# A nanobody against a RelE/ParE family toxin

A tyrosine on one of the target's helices meets several aromatic side chains of the starting nanobody. Beside it lies a hydrophobic patch, bordered by charged residues. The target is a bacterial RelE/ParE family toxin from a type II toxin-antitoxin system.

Target sequence: MRIQILDLAKEDLVAGYRFYEKQEAGLGAYFLRHLYTDIDGLAITAGTHLKPYRHFHRALSKRFPFAIFYTVEDKVVKVRAITDCCRRPSWIRRHLRGA

Starting nanobody sequence: QVQLVESGGGLVQAGGSLRLSCAASGFTFSNDIVAWFRRAPGKEREFVAAIFGSGAFAFYTDSVKGRFTISRDHAKNTVSLQMNSLRPEDTAVYYCATNPGDDRYYYWGQGTRVTVSA

Modelled complex:
Amino acid sequence: MRIQILDLAKEDLVAGYRFYEKQEAGLGAYFLRHLYTDIDGLAITAGTHLKPYRHFHRALSKRFPFAIFYTVEDKVVKVRAITDCCRRPSWIRRHLRGA
Amino acid sequence: QVQLVESGGGLVQAGGSLRLSCAASGFTFSNDIVAWFRRAPGKEREFVAAIFGSGAFAFYTDSVKGRFTISRDHAKNTVSLQMNSLRPEDTAVYYCATNPGDDRYYYWGQGTRVTVSA
């Protein structure tokens, strides 16, 4: 399947990059590389993940405490949001309304 | 071995433009992040801009948004920083950096000096 990262998810990735890069030079780059590896894996695994928020599948990052929310439309994986797993469910629901 | 070489620095008047280039040898830019940092005299090195993946997206520090553009040339294995509307506060040594592989540390170039005169 093809993968498309939508605008809200791009903004989420940039926010994660800035957060980790502030802690240590290079950690933001490491975060992005591993998040992209997790996203790229969805080309094979998409559609197998649970949907804890209505129609959004949720995949968990292997290296970082982040969730990847996506939908599958016409053989395209659309990555819609990427959130810190420590966020409350109400915050996640509000964020996903913008997805 | 990973080597990065910056070029394109120089002296320019405020409001002018420069284009920096970062050439890689010993590896090919791929899904790696490539970033530009700068160090002004007496200050710590700061993030300027980055491009990730095959150019999937680019992002910038707030002070350069709308003035600087980072781009990637796969055929030449280079990353460029187009700097427009330059200001004296942009005066710095500019460094190209990348994070290839599973390390969380950057590999750094030697830097190229940019001087913006009033």
């Amino acid at each position: 399947m093809r993968i498309q990262i939508l605008d809200l998810a791009k903004e989420d990735l940039v926010a994660g990059y800035r957060f980790y890069e502030k802690q240590e030079a290079g950690l933001g780059a490491y975060f992005l590389r591993h998040l992209y590896t997790d996203i790229d894996g969805l080309a094979i695994t998409a559609g197998t993940h649970l949907k804890p928020y209505r129609h959004f599948h949720r995949a968990l990052s292997k290296r970082f405490p982040f969730a990847i929310f996506y939908t599958v439309e016409d053989k395209v994986v659309k990555v819609r949001a990427i959130t810190d797993c420590c966020r409350r469910p109400s915050w996640i629901r509000r964020h996903l309304r913008g997805a | 071995q990973v080597q990065l070489v910056e070029s394109g620095g120089g002296l320019v008047q405020a409001g002018g433009s420069l284009r920096l280039s970062c050439a890689a040898s010993g590896f090919t830019f791929s899904n790696d992040i490539v970033a530009w940092f700068r160090r002004a005299p007496g200050k710590e090195r700061e993030f300027v801009a980055a491009i990730f993946g095959s150019g999937a997206f680019a992002f910038y520090t707030d002070s350069v948004k709308g003035r600087f553009t980072i781009s990637r040339d796969h055929a030449k294995n280079t990353v460029s920083l187009q700097m427009n509307s330059l200001r004296p506060e942009d005066t710095a040594v500019y460094y190209c950096a990348t994070n290839p592989g599973d390390d969380r540390y950057y590999y750094w170039g030697q830097g190229t000096r940019v001087t913006v005169s009033a």

All structures and changes in binding here come from computation, not measurement. Numbering runs sequentially along each chain rather than by an antibody scheme, and the tyrosine is target Y17. Substitutions are always in the binder, and each mutant is compared with its parent, the best design so far.

## The CDR loops across the helical face

Q: In brief, what is the binding consequence of I33V+F52W+N99H+Y106L?

A: A large predicted decline. In the parent, I33 rests against target Y17 and A29, F52 against target L32, R33 and Y36, and N99 hydrogen-bonds to target R33. Binder Y106 hydrogen-bonds to target Y17 and E21, which a leucine side chain cannot do. That loss may contribute, but the mutant has no reliable modelled position, and no substitution can be singled out.

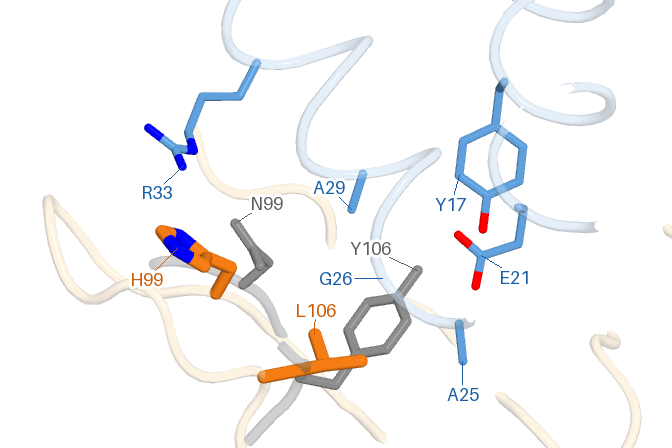
Y106L and N99H laid onto the parent's pose near target Y17, E21 and R33, with old side chains gray, new ones orange and target residues blue. Throughout, dashed lines are the polar contacts of just the one model drawn; only those that persist from model to model count as bonds in the text.

Q: Does D102E weaken the interaction between binder and target?

A: Yes, it is predicted to weaken it greatly. D102, in CDR3, hydrogen-bonds to target H34 and forms a salt bridge with target R63. Glutamate keeps the charge and adds just one methylene, yet the binder can no longer be placed with confidence. This suggests that the reach of the acid matters.

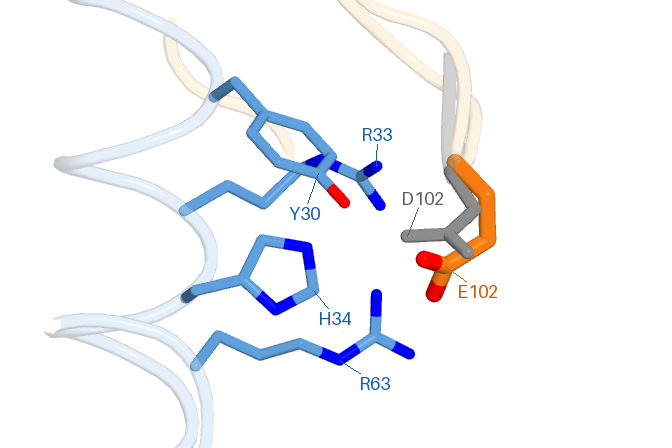
D102E beside target Y30, R33, H34 and R63.

Q: Would F52I+F57L+Y105F+Y106D tighten or loosen the grip on the target?

A: Loosen it considerably, by prediction. The CDR2 rings that cover target L13, L32 and Y36 give way to smaller side chains, while binder Y105 only grazes target E24 to begin with. Y106D puts an acid where the parent meets target E21, so repulsion is plausible, though there is no dependable structure to confirm it.

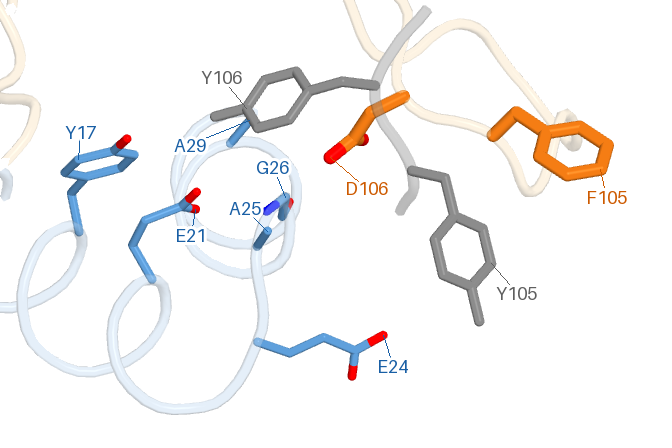
Y106D and Y105F near target Y17, E21 and E24.

Q: In which direction does F57S+D102Y+Y106L push binding?

A: Far downward in the model, with no settled binding arrangement. Serine offers little to replace F57 against target L13 and Y36, tyrosine lacks the charge that pairs D102 with target R63, and leucine lacks the ring and hydroxyl of Y106. Any of these could contribute.

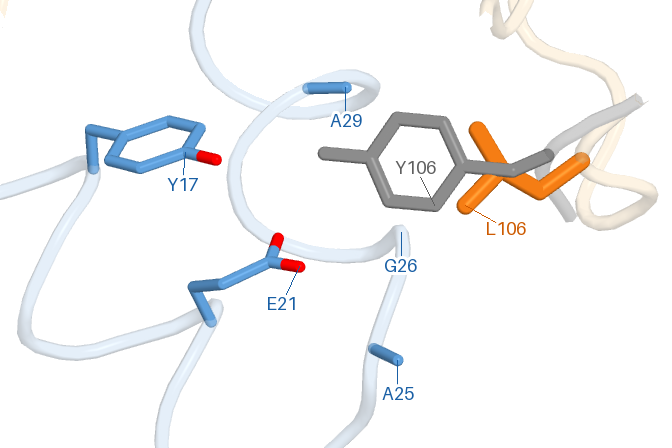
Y106L laid onto the parent's pose among target Y17, E21, A25, G26 and A29.

## CDR1, CDR2 and the patch around target L32

Q: What does F52I alone do to binding?

A: A predicted decline. The parent's F52 spreads across target L32, R33 and Y36. Isoleucine is also hydrophobic but is shorter and branched, and may cover that surface less well with this parent's neighboring side chains. The mutant's placement is too uncertain to tell.

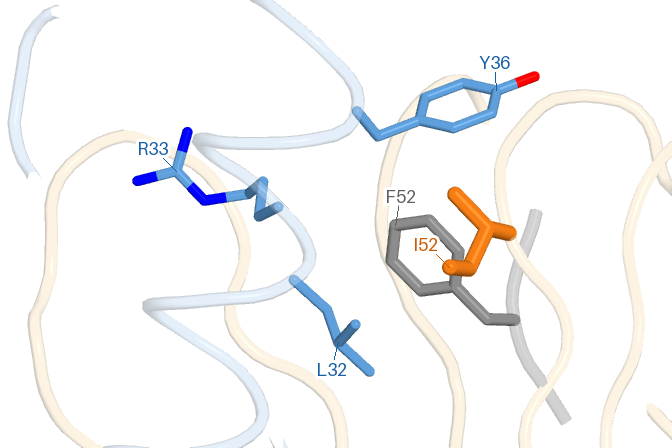
F52I beside target L32, R33 and Y36.

Q: Does I33V+F52I+N99L+R104P weaken the interaction?

A: Yes, the computed interaction is much weaker, and no trustworthy complex emerges. Besides trimming hydrophobic side chains in CDR1 and CDR2, the mutant removes the N99 amide that bonds to target R33. Proline replaces R104, which lies against target Y30, and might also distort CDR3.

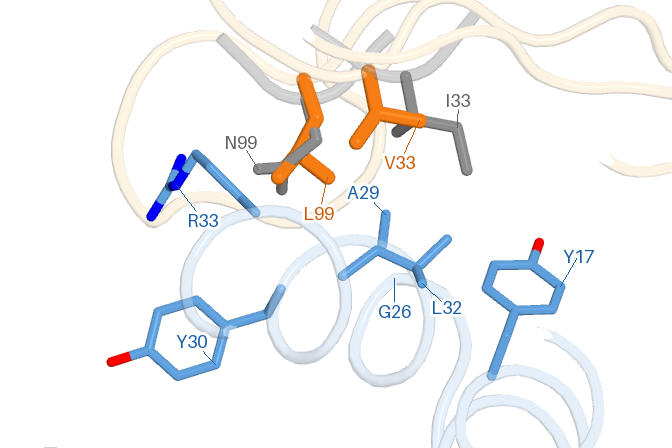
N99L and I33V near target Y17, A29, L32 and R33.

Q: Would F52M+F57W+D103Y+R104Y tighten or loosen the grip?

A: It is expected to loosen it sharply. Flexible methionine and bulky tryptophan replace the rings beside target Y36, and tyrosines replace charged CDR3 residues near target Y30. Crowding is possible, but the model cannot seat this mutant reliably, so the cause stays open.

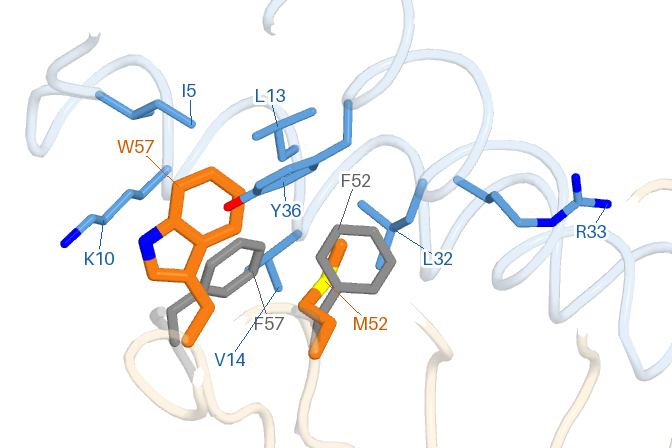
F57W and F52M laid onto the parent's pose near target L13, L32, R33 and Y36.

Q: Which way does I33V alone push binding?

A: Upward, by prediction. In CDR1, I33 contacts target Y17 and A29, whereas valine, one carbon smaller, contacts target A29 and L32. CDR2 also sits differently, with F57 now against target K10, L13 and V14. The smaller side chain probably lets the binder settle more comfortably on the helices. This mutant becomes the parent.

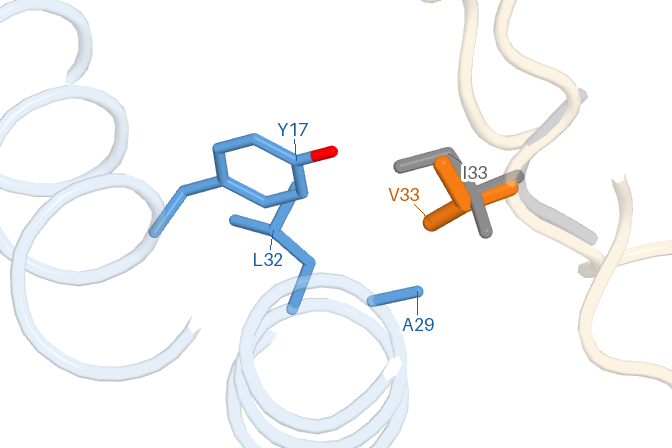
I33V among target Y17, A29 and L32.

Q: Briefly, what is the binding consequence of T28L+F52I+F57L?

A: A predicted improvement. I52 keeps the phenylalanine's contacts with target L32 and Y36, while L57 holds on to target K10, L13 and V14 and adds target Y36. Binder position 28 makes no lasting contact before or after.

F52I alone fares worse in the starting design, so its effect may depend on V33 or L57 being present. No single substitution can take the credit, and all three pass into the new parent.

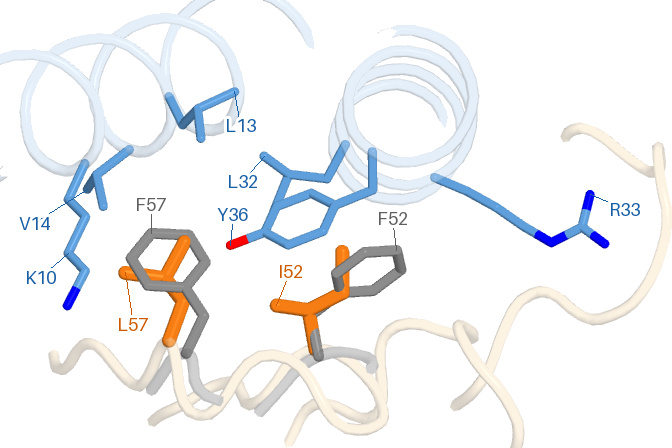
F57L and F52I against target K10, L13, V14, L32 and Y36.

Q: Does D32K+V33I+I52E+L57V weaken the interaction?

A: Yes, severely in the model, which finds no convincing fit. I52E brings a charge to the nonpolar surface of target L32 and Y36, and D32K puts a positive charge near target R33. V33I undoes a favorable substitution, and L57V shortens a packing side chain. Each is a plausible liability.

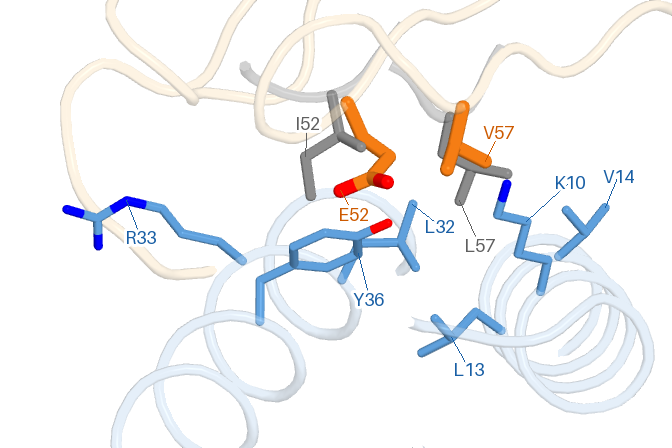
L57V and I52E laid onto the parent's pose near target L13, V14, L32 and Y36.

Q: Would V33N+L57I+R104S+Y106K tighten or loosen the grip?

A: Loosen it greatly, by prediction, leaving the binder's position unresolved. Polar asparagine replaces valine against target A29 and L32, isoleucine alters the branching at binder position 57, and serine has little reach toward target Y30. Lysine could in principle pair with target E21, but cannot copy the flat ring that Y106 lays over target A25, G26 and A29.

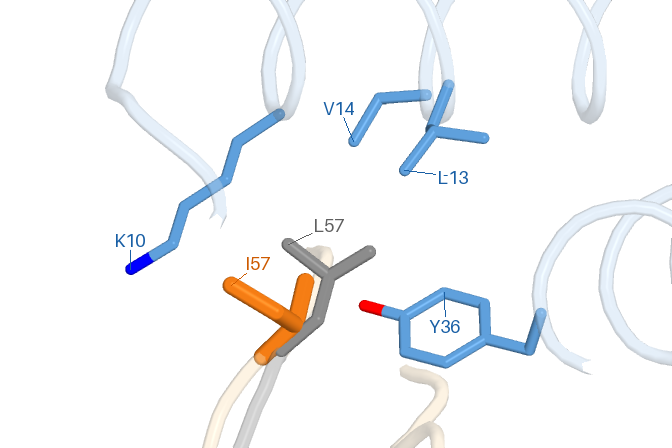
L57I laid onto the parent's pose beside target K10, L13, V14 and Y36.

## CDR3 and the region from target Y17 to R33

Q: In which direction does A35I+N99Q+G101E push binding?

A: Downward in the prediction, despite new contacts. I35 presses on target Y17, which alanine only brushes. Q99 keeps the hydrogen bond to the backbone of target G26 and adds bonds to target R33 and the target Y30 backbone.

However, E101 loses glycine's backbone bond to target R33. Binder F59 also leaves target Y17, Y60 loses its backbone bond to target R18, and D102 its salt bridge with target R63. The larger side chains may lever the binder away from its established contacts.

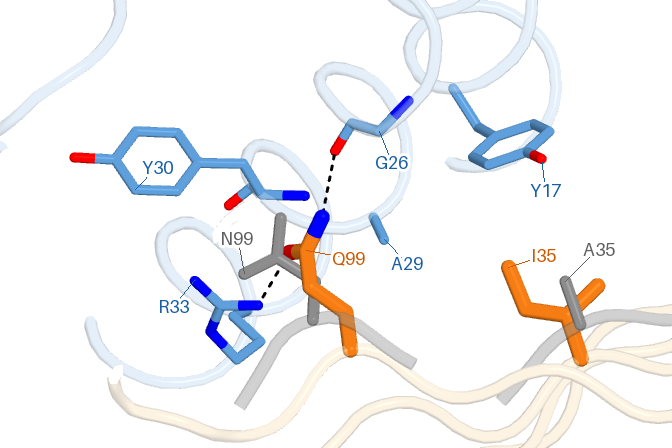
N99Q and A35I near target Y17, G26, Y30 and R33.

Q: In short, what does F29S+S54N+A58T+Y106D do to binding?

A: It causes a steep predicted decline, with no credible docking. Binder F29, S54 and A58 have no persistent target contact in the parent, so suspicion falls on Y106D, which removes the ring and sets an acid near target E21. The other substitutions could still act through loop shape.

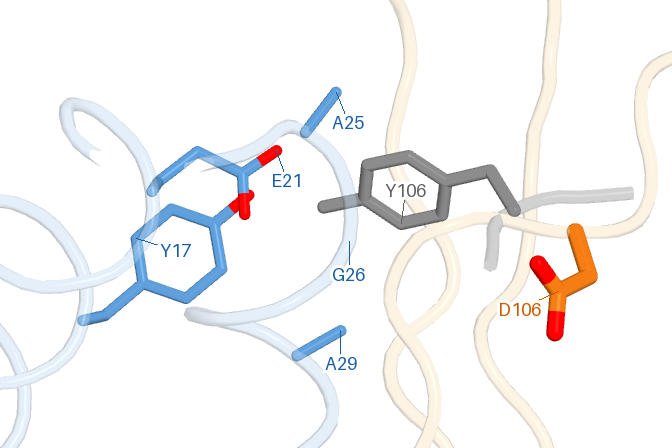
Y106D laid onto the parent's pose among target Y17, E21, A25, G26 and A29.

Q: Does F59M+D102S+D103L weaken the interaction?

A: Yes, modelled binding is far weaker. M59 reaches target V14, Y17 and L32 as phenylalanine does, and binder position 103 still only skims target Y30. S102, however, loses the hydrogen bond to target H34 and the salt bridge with target R63. The bonds from Y60 to target R18 and from N99 to target G26 also vanish. Given the D102E result, losing the aspartate is a likely contributor.

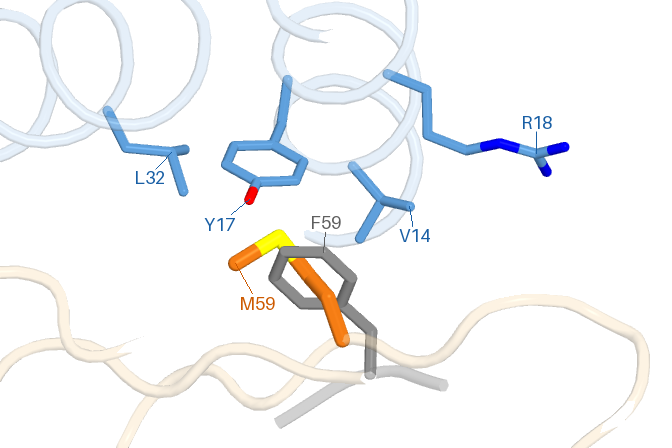
F59M beside target V14, Y17, R18 and L32.

Q: Would F29S+V34M+D103Y+Y105R tighten or loosen the grip?

A: Tighten it, according to the prediction. Y105 hardly meets target E24, whereas arginine forms a salt bridge with this loop residue. Binder N31 also gains packing against target Y36. Y103 touches target Y30 and R33 only lightly, and binder positions 29 and 34 remain without steady contact. The charge pair is the most evident explanation, though it is not tested alone. All four substitutions enter the new parent.

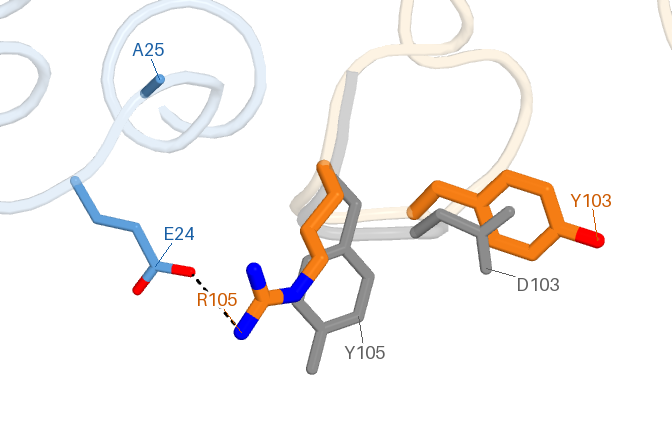
Y105R and D103Y with target E24 and A25.

## The helix surfaces from target D40 across to V14

Q: Which way does N31F push binding?

A: Nowhere; predicted binding stays about level. N31, in CDR1, lies against target Y36 and hydrogen-bonds to target D40. Phenylalanine trades these for packing against target D40, suggesting that the hydrogen bond is dispensable. The parent keeps N31.

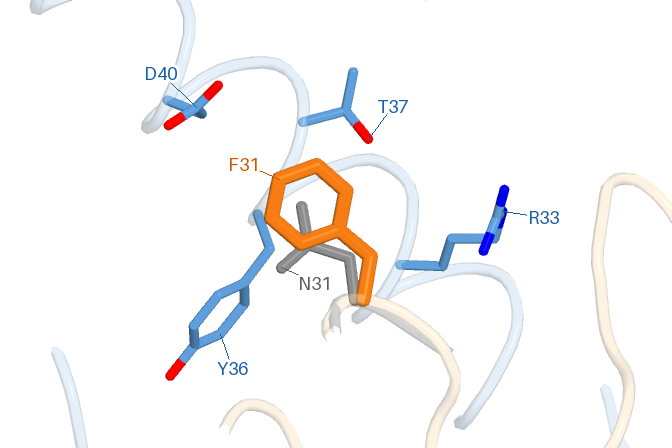
N31F near target R33, Y36, T37 and D40.

Q: In brief, what is the binding consequence of L57W+N99I+R104F?

A: A large computed decline. W57 leaves target K10 and V14 for target I5 and I39, while keeping target Y36. I99 contacts target G26 and A29 without asparagine's hydrogen bond, and F104 lies against target L27 and Y30.

Elsewhere, T61 gains a hydrogen bond to target R18, but N31 loses its bond to target D40, V33 leaves target L32, and F59 slides from target Y17 toward target K10 and L13. The added hydrophobic bulk seems to shift the binder into a poorer fit.

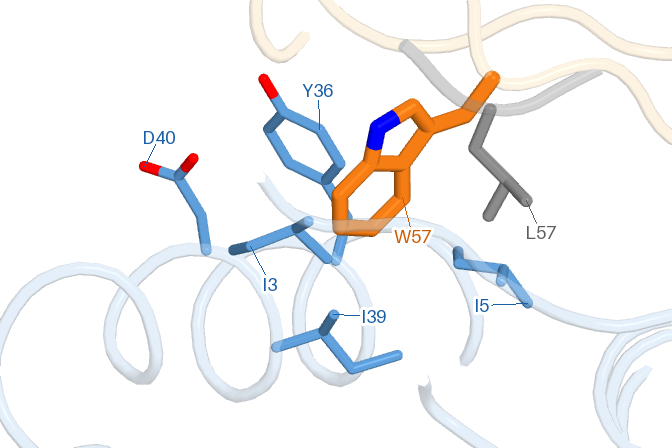
L57W, with the parent laid onto the mutant's pose, near target I3, I5, Y36, I39 and D40.

Q: Does F59S+N99P+R104K weaken the interaction?

A: Yes, it is predicted to be much weaker, and the bound geometry is uncertain. Serine removes the ring spanning target V14, Y17 and L32. Proline cannot donate the hydrogen bond that N99 makes to target G26, and it constrains CDR3. R104K, beside target Y30, is chemically milder, but the effects cannot be separated.

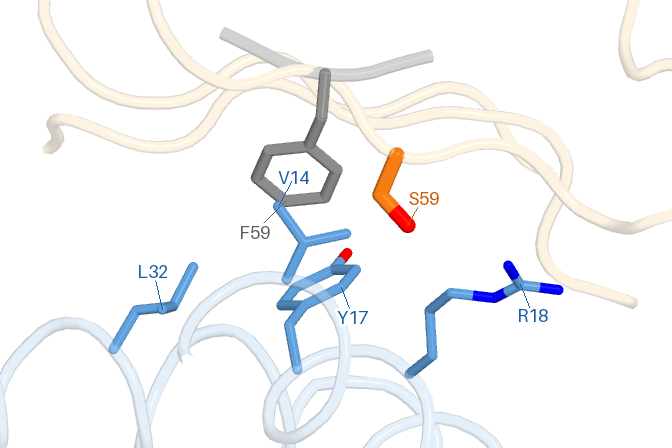
F59S beside target V14, Y17, R18 and L32.

## The whole interface

The best design overall carries T28L+F29S+I33V+V34M+F52I+F57L+D103Y+Y105R. It is predicted to bind far better than the start, with moderate confidence in the modelled interface.

Final nanobody sequence: QVQLVESGGGLVQAGGSLRLSCAASGFLSSNDVMAWFRRAPGKEREFVAAIIGSGALAFYTDSVKGRFTISRDHAKNTVSLQMNSLRPEDTAVYYCATNPGDYRRYYWGQGTRVTVSA

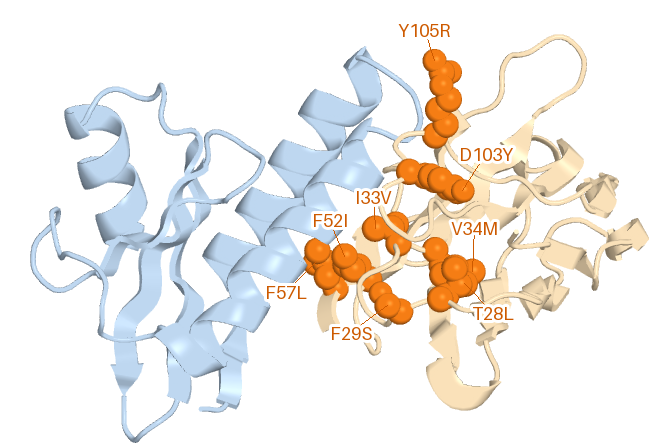
The final complex, with the target pale blue, the binder pale orange and side chains that differ from the start as orange spheres.

On the target's hydrophobic patch, the predictions favor modest aliphatic side chains in combination: binder V33 against target A29 and L32, I52 against target L32 and Y36, and L57 against target K10, V14 and Y36. Only V33 shows a benefit on its own. Around target Y17 they favor keeping the binder's aromatic residues: F59, Y106 with its hydrogen bonds to target Y17 and E21, and framework F47, which is never varied.

At the polar border, the favored design matches charges. Binder D102 supplies a short acid for target R33, H34 and R63, D32 pairs with target R33, and R105 pairs with target E24. Binder N99 offers an amide to the backbone of target G26, R104 lays its long side chain on target Y30, and the backbones of Y60 and G101 bond to target R18 and R33 respectively.

The predictions argue against lengthening binder D102, even with its charge intact. With less certainty, because these substitutions come in groups, they also disfavor replacing binder Y106, F59, N99 or R104, putting polar side chains on the hydrophobic patch, and adding bulk at binder positions 35, 57 or 101 that gains new contacts at the cost of existing ones.